Mutating a nanobody against a bacterial NIPSNAP domain-containing protein

The target was a bacterial NIPSNAP domain-containing protein: MSLIHRRIFYAKVGAANELVQLMHDDNSAMARFGSAINSRILTDHMTGRSDRVVMEWEADDIWSMDAAMNQVMANPEGADFFGEWMEKLNALIHYSEGELWDVR

The starting nanobody, numbered sequentially along its chain, was: QLQLVETGGGLVKPGGSLRLSCVVSGFNVAFYSFAWVRQAPGKELEWVSDIRVFLGVTYYADSVKGRFTISTDNAKNTLYLQMSSLKPEDTAVYYCARIESAGGGKYYYWGQGTQVTVSS

In silico complex, binder last:
Amino acid sequence: MSLIHRRIFYAKVGAANELVQLMHDDNSAMARFGSAINSRILTDHMTGRSDRVVMEWEADDIWSMDAAMNQVMANPEGADFFGEWMEKLNALIHYSEGELWDVR
Amino acid sequence: QLQLVETGGGLVKPGGSLRLSCVVSGFNVAFYSFAWVRQAPGKELEWVSDIRVFLGVTYYADSVKGRFTISTDNAKNTLYLQMSSLKPEDTAVYYCARIESAGGGKYYYWGQGTQVTVSS
Repeated sequence: MSLIHRRIFYAKVGAANELVQLMHDDNSAMARFGSAINSRILTDHMTGRSDRVVMEWEADDIWSMDAAMNQVMANPEGADFFGEWMEKLNALIHYSEGELWDVR
Repeated sequence: QLQLVETGGGLVKPGGSLRLSCVVSGFNVAFYSFAWVRQAPGKELEWVSDIRVFLGVTYYADSVKGRFTISTDNAKNTLYLQMSSLKPEDTAVYYCARIESAGGGKYYYWGQGTQVTVSS
């Protein structure tokens, strides 16, 4: 049994493409400073909203997610990257929503 | 130096409200997971609530669900527990702790605790 973390980001006007790149940067940094994650980045397919970017991360359990983040943050370069990444994120979005789902 | 400091405890009447604070220094709360746990006199530690700040998700023990809210203020590097509809059964020392997944989900960094007393 596994979990999916789904984070839904609501982009400011004109920011969605940069936000998608920021999500790719997240994945690259996780792999570089910790362990690669099983993730995907989703946007609306012409449904009338173009301001949502969704990041899904599938892992075995919540402890695996905690461990991956702890590994990255224990690396000073990882900690610096995600500090800057958070500032960039906050500049691009209005808000976000987080969800956690069981995969049956 | 990594440190967690709880404040905001006190004496409150049943049905009252209290907000506990956990000020964190030495690391950024935004990227870690935290718990509030409590210990009533003569009892074992009881888990109250978790927050996965990085993931943006929260968990609650059934005994507090709907009455307590865990949150953070990342700008102040501070974790909160908003308690409402307090009952005498909520009387305990409340601790904040960082969750360590490498240790099997054990609480590695602890605060000193803050006393909450719910009594007439």

All the structures and binding outcomes described here came from computation, and none was measured.

In the first design, the binder's Arg52Gly variant, the predicted interaction with the target was weakened. Arg52, in CDR2, had rested against the target's Ile62 and formed a salt bridge with its Asp66. With glycine, the binder could not be placed reliably, which suggested that this spot needed a side chain, though not necessarily a charged one. The starting design remained the reference, the best so far and the basis for the next mutation.

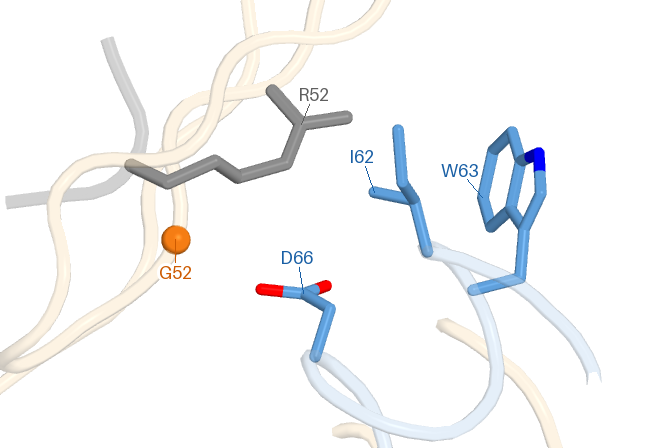
Arg52Gly near target Ile62, Trp63 and Asp66, with the old side chain in gray, the new residue in orange and the target's residues in blue. The close-ups each come from a single predicted structure, whose polar contacts are dashed; some don't hold up in repeat predictions, and the text doesn't count them.

In the Phe54Tyr variant, predicted recognition of the target was intact. This CDR2 residue kept its backbone hydrogen bond to target Arg7 and its contact with Met69. Tyrosine added a hydrogen bond to Asp26 and packing against Trp57, Met65 and Trp85, while the binder's Arg52 shifted from target Ile62 to Trp63. The extra contacts brought no clear gain, so the reference kept phenylalanine.

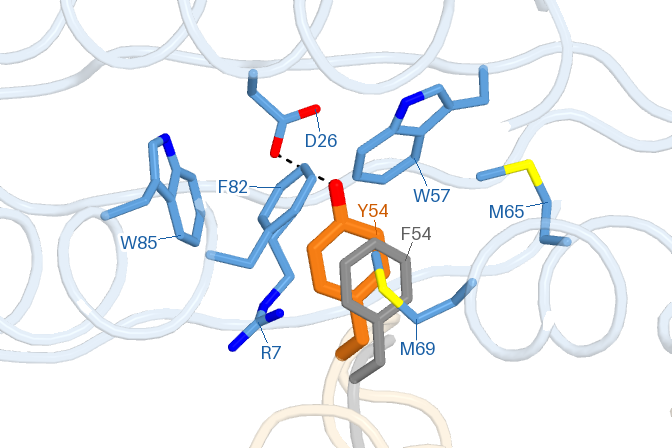
Phe54Tyr among target residues including Arg7, Asp26, Trp57 and Met69.

With Phe31Ser, in CDR1, predicted binding worsened. Phe31 had lain against a hydrophobic patch formed by the target's Met73, Phe82 and Met86. A small, polar serine probably could not cover that surface, and no dependable model of the complex emerged.

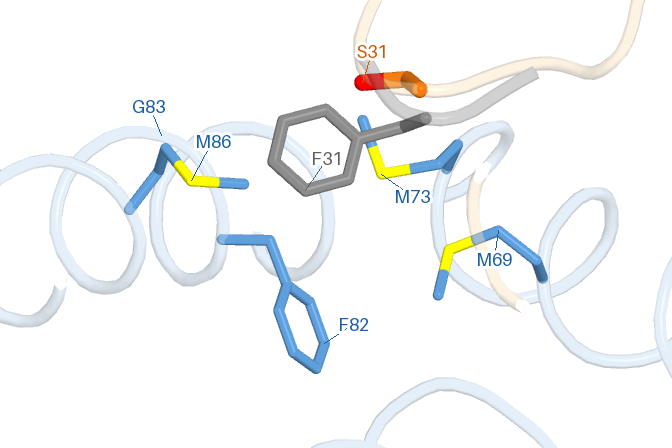
Phe31Ser laid onto the earlier design's pose, near target Met73, Phe82 and Met86.

The binder bearing Lys106Leu was predicted to outperform the reference. The mutation replaced a positive charge in CDR3 with a hydrophobic side chain, but neither residue made a consistent contact with the target, so the contacts did not explain the gain. This design became the reference.

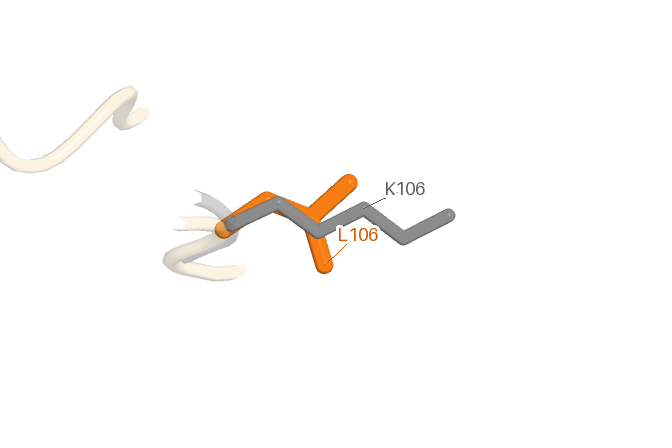
Lys106Leu, with no target residue close enough to be drawn.

When Phe54Tyr was tried on this new reference, the modelled interaction with the target was weakened. Tyrosine again kept the backbone bond to target Arg7, bonded to Asp26 and lay against Trp57 and Met69. One possible reading was that the new hydrogen bond did not repay the cost of taking a hydroxyl out of water. Phe54 stayed.

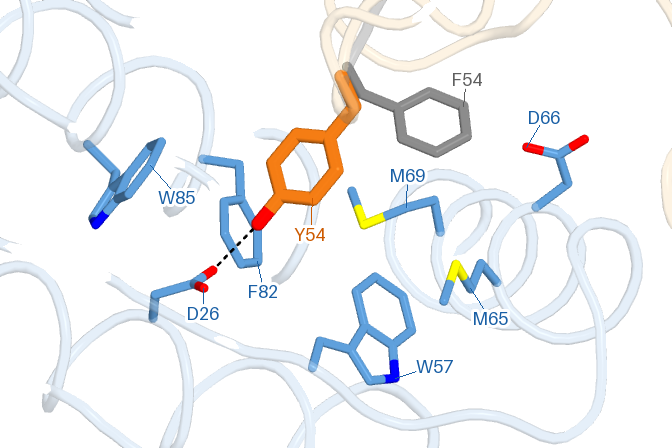
Phe54Tyr with target residues including Asp26, Trp57, Met69 and Trp85.

In the Phe31Val variant, computed recognition of the target was far poorer. The ring that had covered target Met73, Phe82 and Met86 was gone, and the binder's placement became uncertain. Valine is hydrophobic but short, so the patch seemed to require reach and a broad face as well as nonpolar character.

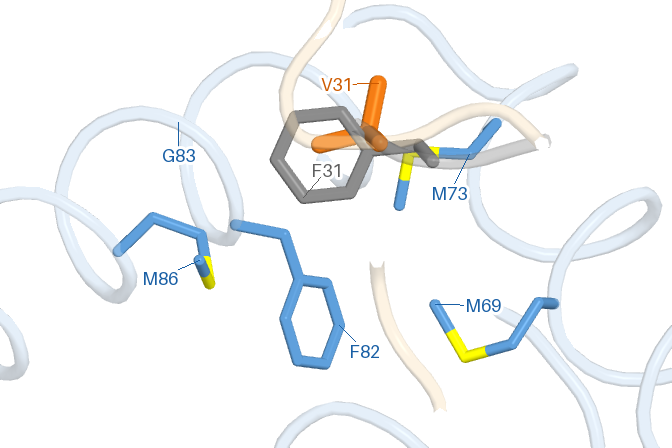
Phe31Val beside target Met69, Met73, Phe82 and Met86.

Predicted binding with Tyr32Asn worsened sharply. Tyr32, the next residue along CDR1, had leaned on the target's Met73, and the asparagine design gave no trustworthy bound structure. Aromatic rings pair well with methionine, and a small polar amide was probably a poor substitute.

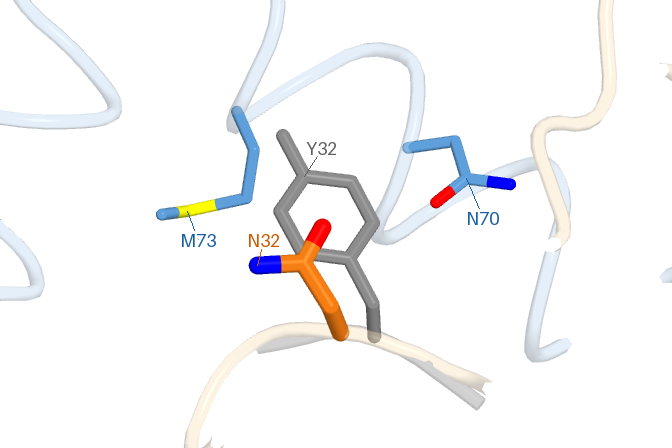
Tyr32Asn beside target Asn70 and Met73.

The binder bearing Phe31Tyr fell far below the reference in the predictions. Only a hydroxyl had been added to the ring that met target Met73, Phe82 and Met86, yet the complex could no longer be modelled with confidence. The patch may have had no room for that group, or no polar partner to offer it.

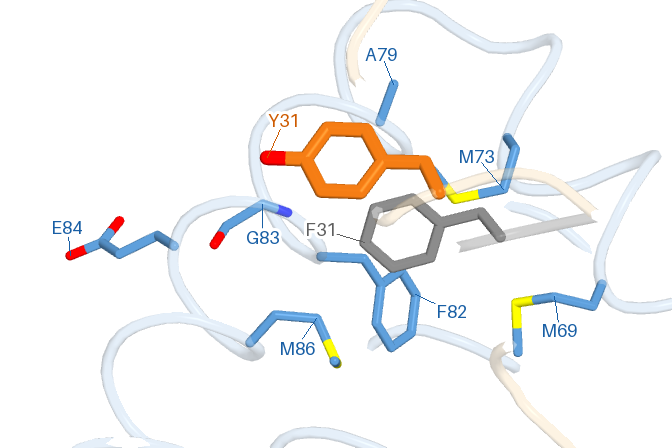
Phe31Tyr with target residues including Met73, Ala79, Phe82, Gly83 and Met86.

In the Leu55Arg variant, the computed interaction with the target was greatly weakened. Leu55, in CDR2, had nestled against target His5, Trp57 and Met65, with its backbone bonded to His5 and Arg7. Arginine left the binder without a settled position. A long, positive side chain presumably suited neither this largely nonpolar site nor the target's nearby Arg7.

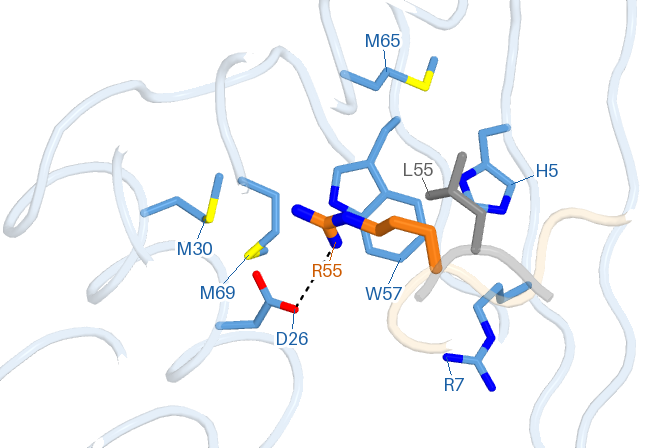
Leu55Arg among target residues including His5, Arg7, Trp57 and Met65.

In the Gly56Phe variant, predicted recognition was much poorer. This CDR2 glycine had only grazed the target's Arg7 and Gly98, and with phenylalanine no convincing complex was found. The rigid ring may have been a bad fit against the target's strands, although that did not rule out other side chains.

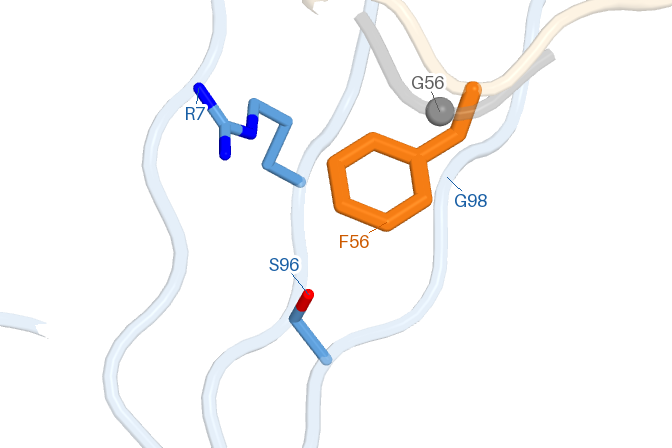
Gly56Phe near target Arg7, Ser96 and Gly98.

With Tyr59Ile, modelled binding held. Tyr59, further along CDR2, had made only glancing contact with target Ile62 and Leu100, and isoleucine made none that lasted. The ring apparently contributed little in this design. With no clear gain, the mutation was not kept.

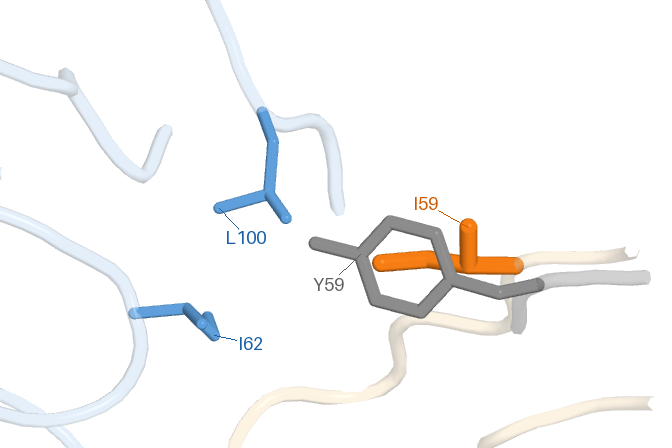
Tyr59Ile near target Ile62 and Leu100.

The binder bearing Arg52Leu, Val57Ile and Glu100Tyr was predicted to outperform the reference. In CDR2, Leu52 gave up the salt bridge to target Asp66 and lay against Ile62 and Trp63, a natural hydrophobic match. Val57 had touched target Gly98, Glu99 and Leu100, whereas Ile57 met His5 and Leu100. In CDR3, Tyr100 rested on target Asn70, which the glutamate had hardly reached.

Elsewhere, the binder's Leu106 now met target Trp63, and its Ser101 exchanged a hydrogen bond to target Asn70 for one involving the backbone. Better packing plausibly lay behind the gain, but no single mutation could be credited. All three were carried into the new reference.

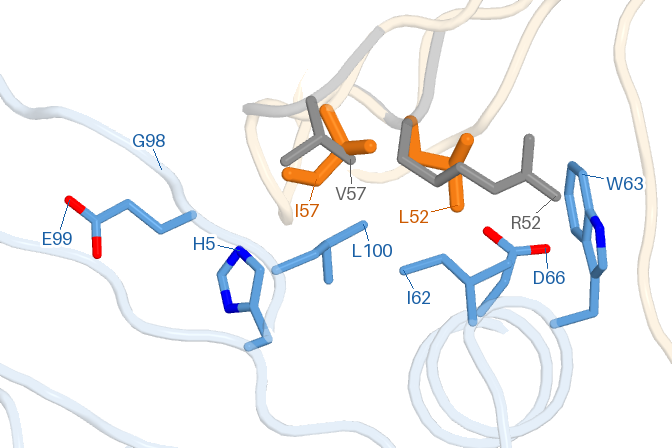
Val57Ile and Arg52Leu with target residues including His5, Ile62, Trp63, Asp66 and Leu100.

In the variant combining Ala30Trp, Phe31Val and Leu52Phe, the predicted interaction was severely weakened. In CDR1, Trp30 reached target Phe82, Gly83 and Met86, where alanine had only skimmed Met86. Val31, however, lost those same residues and kept just Met73. Phe52 met target Ile62 and Trp63 as leucine had, while the binder's Ser101 lost its packing on target Asp66 and its backbone bond to Asn70. Phe31Val was a likely contributor, having been harmful alone, and the neighboring tryptophan did not rescue the design.

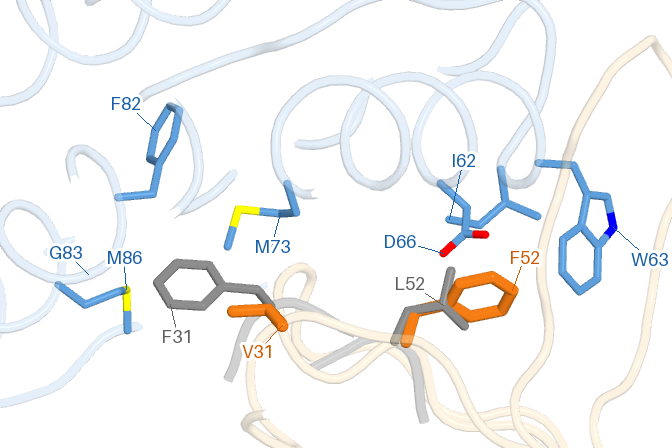
Phe31Val and Leu52Phe with target residues including Ile62, Trp63, Met73, Phe82 and Met86.

In the Thr58Asp variant, modelled recognition of the target was far poorer. Neither residue at this CDR2 position stayed in touch with the target, so the contacts offered no explanation. Threonine generally suits an extended backbone better than aspartate does, but any effect on the shape of CDR2 remained a guess.

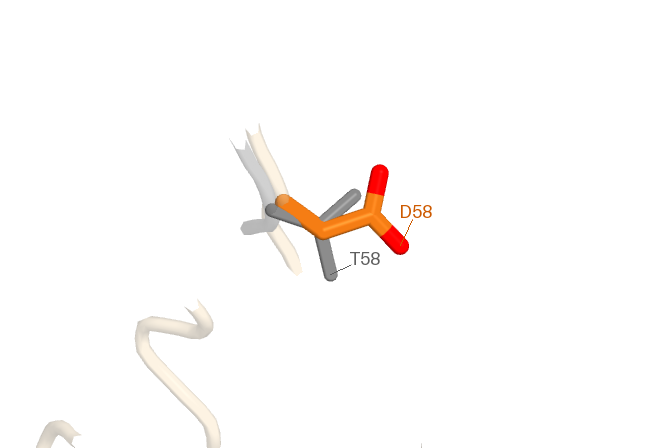
Thr58Asp, with no target residue near enough to show.

Computed binding with Phe31Met worsened greatly. Methionine still reached target Met73, Phe82 and Met86, losing only Gly83 from the phenylalanine's partners. Touching nearly the same residues was evidently not enough, perhaps because a flexible chain could not fill the space as a flat, rigid ring did.

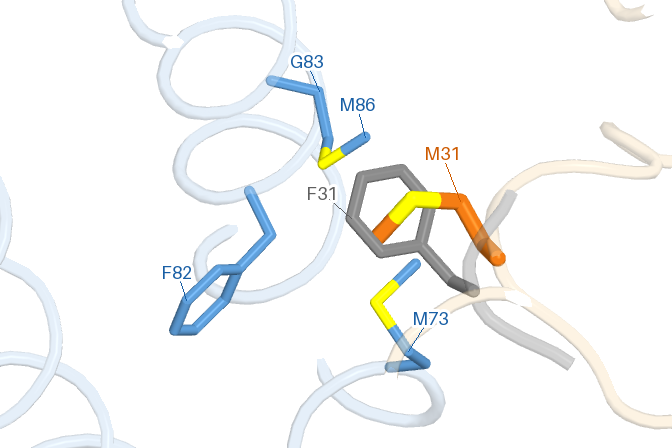
Phe31Met beside target Met73, Phe82, Gly83 and Met86.

The binder bearing Phe54Tyr, Leu55Val and Ile99Met was predicted to underperform the reference by a wide margin. In the reference, Phe54 bonded through its backbone to target Arg7 and lay among Met69, Phe82, Trp85 and Met86. Leu55 met target His5, Trp57, Ile62 and Met65, and Ile99, in CDR3, touched target Trp63. With all three hydrophobic side chains altered, no reliable bound arrangement remained, and the loss could not be assigned to any one mutation.

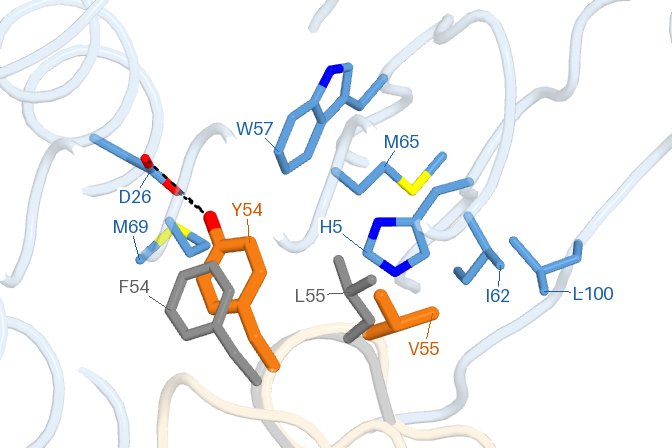
Phe54Tyr and Leu55Val with target residues including His5, Asp26, Trp57, Met65 and Met69.

In the Tyr59Phe variant, the modelled interaction with the target was weakened. Without its hydroxyl, the ring settled against target Ile62 and Leu100, which tyrosine had merely brushed, but the binder's Tyr100 lost contact with target Asn70. Closer packing in one loop may have come at the expense of another. The reference kept Tyr59.

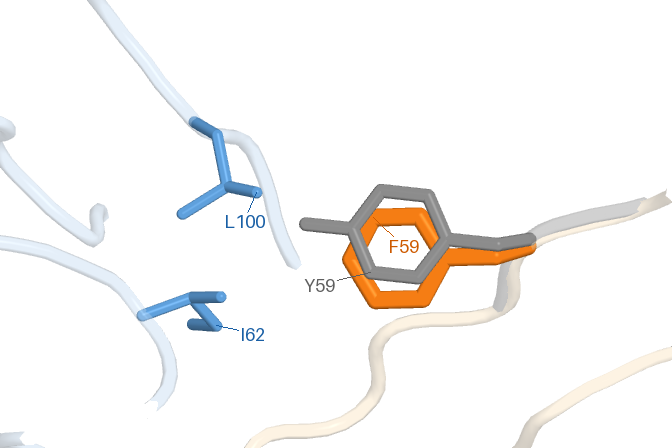
Tyr59Phe beside target Ile62 and Leu100.

In the Gly56Leu variant, predicted recognition of the target was better. Where glycine had scarcely reached target Arg7 and Gly98, leucine lay along the strand residues Ser96, Glu97 and Gly98. The binder's Phe54 traded its backbone bond to target Arg7 for packing against it, and its Leu55 gained contact with target Asp66. Leucine may have adapted to this surface more easily than the larger phenylalanine, although the two were tried on different references. This design became the reference.

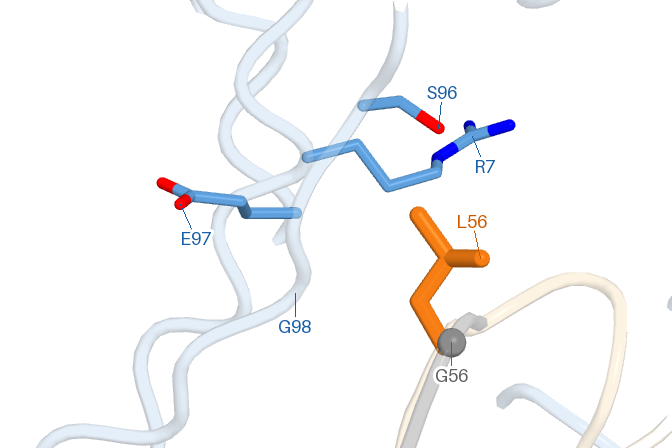
Gly56Leu near target Arg7, Ser96, Glu97 and Gly98.

With Leu52Gly, predicted binding worsened drastically. Leu52 had been resting against target Ile62, Trp63 and Asp66, and without it the binder's position was again uncertain. Glycine had now fared badly in place of both arginine and leucine, which suggested that filling this space mattered more than charge.

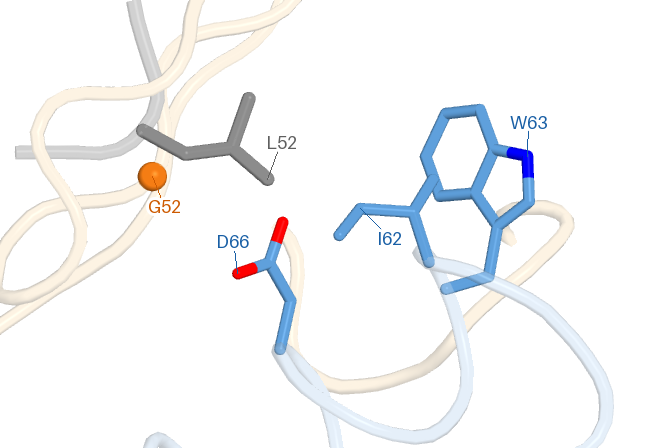
Leu52Gly near target Ile62, Trp63 and Asp66.

The best design overall therefore carried Arg52Leu, Gly56Leu, Val57Ile, Glu100Tyr and Lys106Leu. It was predicted to bind far better than the starting nanobody, and its interface was modelled with confidence.

Its sequence was: QLQLVETGGGLVKPGGSLRLSCVVSGFNVAFYSFAWVRQAPGKELEWVSDILVFLLITYYADSVKGRFTISTDNAKNTLYLQMSSLKPEDTAVYYCARIYSAGGGLYYYWGQGTQVTVSS

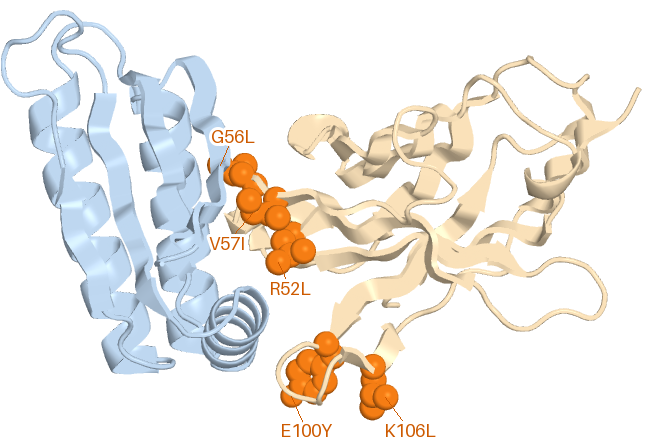
The whole final complex, with the target in pale blue, the binder in pale orange and the side chains that differ from the start as orange spheres.

Taken together, the predictions favored a largely hydrophobic interface with closely matched shapes. In CDR1, they favored phenylalanine at position 31, over the target's Met73, Phe82, Gly83 and Met86, with an aromatic Tyr32 beside it. In CDR2, they favored Phe54 among the target's methionines and aromatic residues, and Leu55 against target His5, Trp57, Ile62 and Met65. Position 52 called for a substantial side chain, such as leucine, facing target Ile62 and Trp63, while aliphatic residues at 56 and 57 covered the target's strand from Ser96 to Leu100.

In CDR3, leucine was preferred to lysine at 106, and the best design set Ile99 against target Trp63 and Tyr100 against target Asn70. Hydrogen bonds ran from the binder's Ser33 and Ser101 to target Asp66, and backbone bonds linked its Ser101 and Ala102 to target Asn70, though those binder residues were never mutated.

The predictions argued against serine, valine, methionine or tyrosine at binder position 31, asparagine at 32, glycine at 52, arginine at 55, phenylalanine at 56 and aspartate at 58. They also gave no reward for added contacts as such, since tyrosine at 54 and phenylalanine at 59 each touched more of the target without improving predicted binding.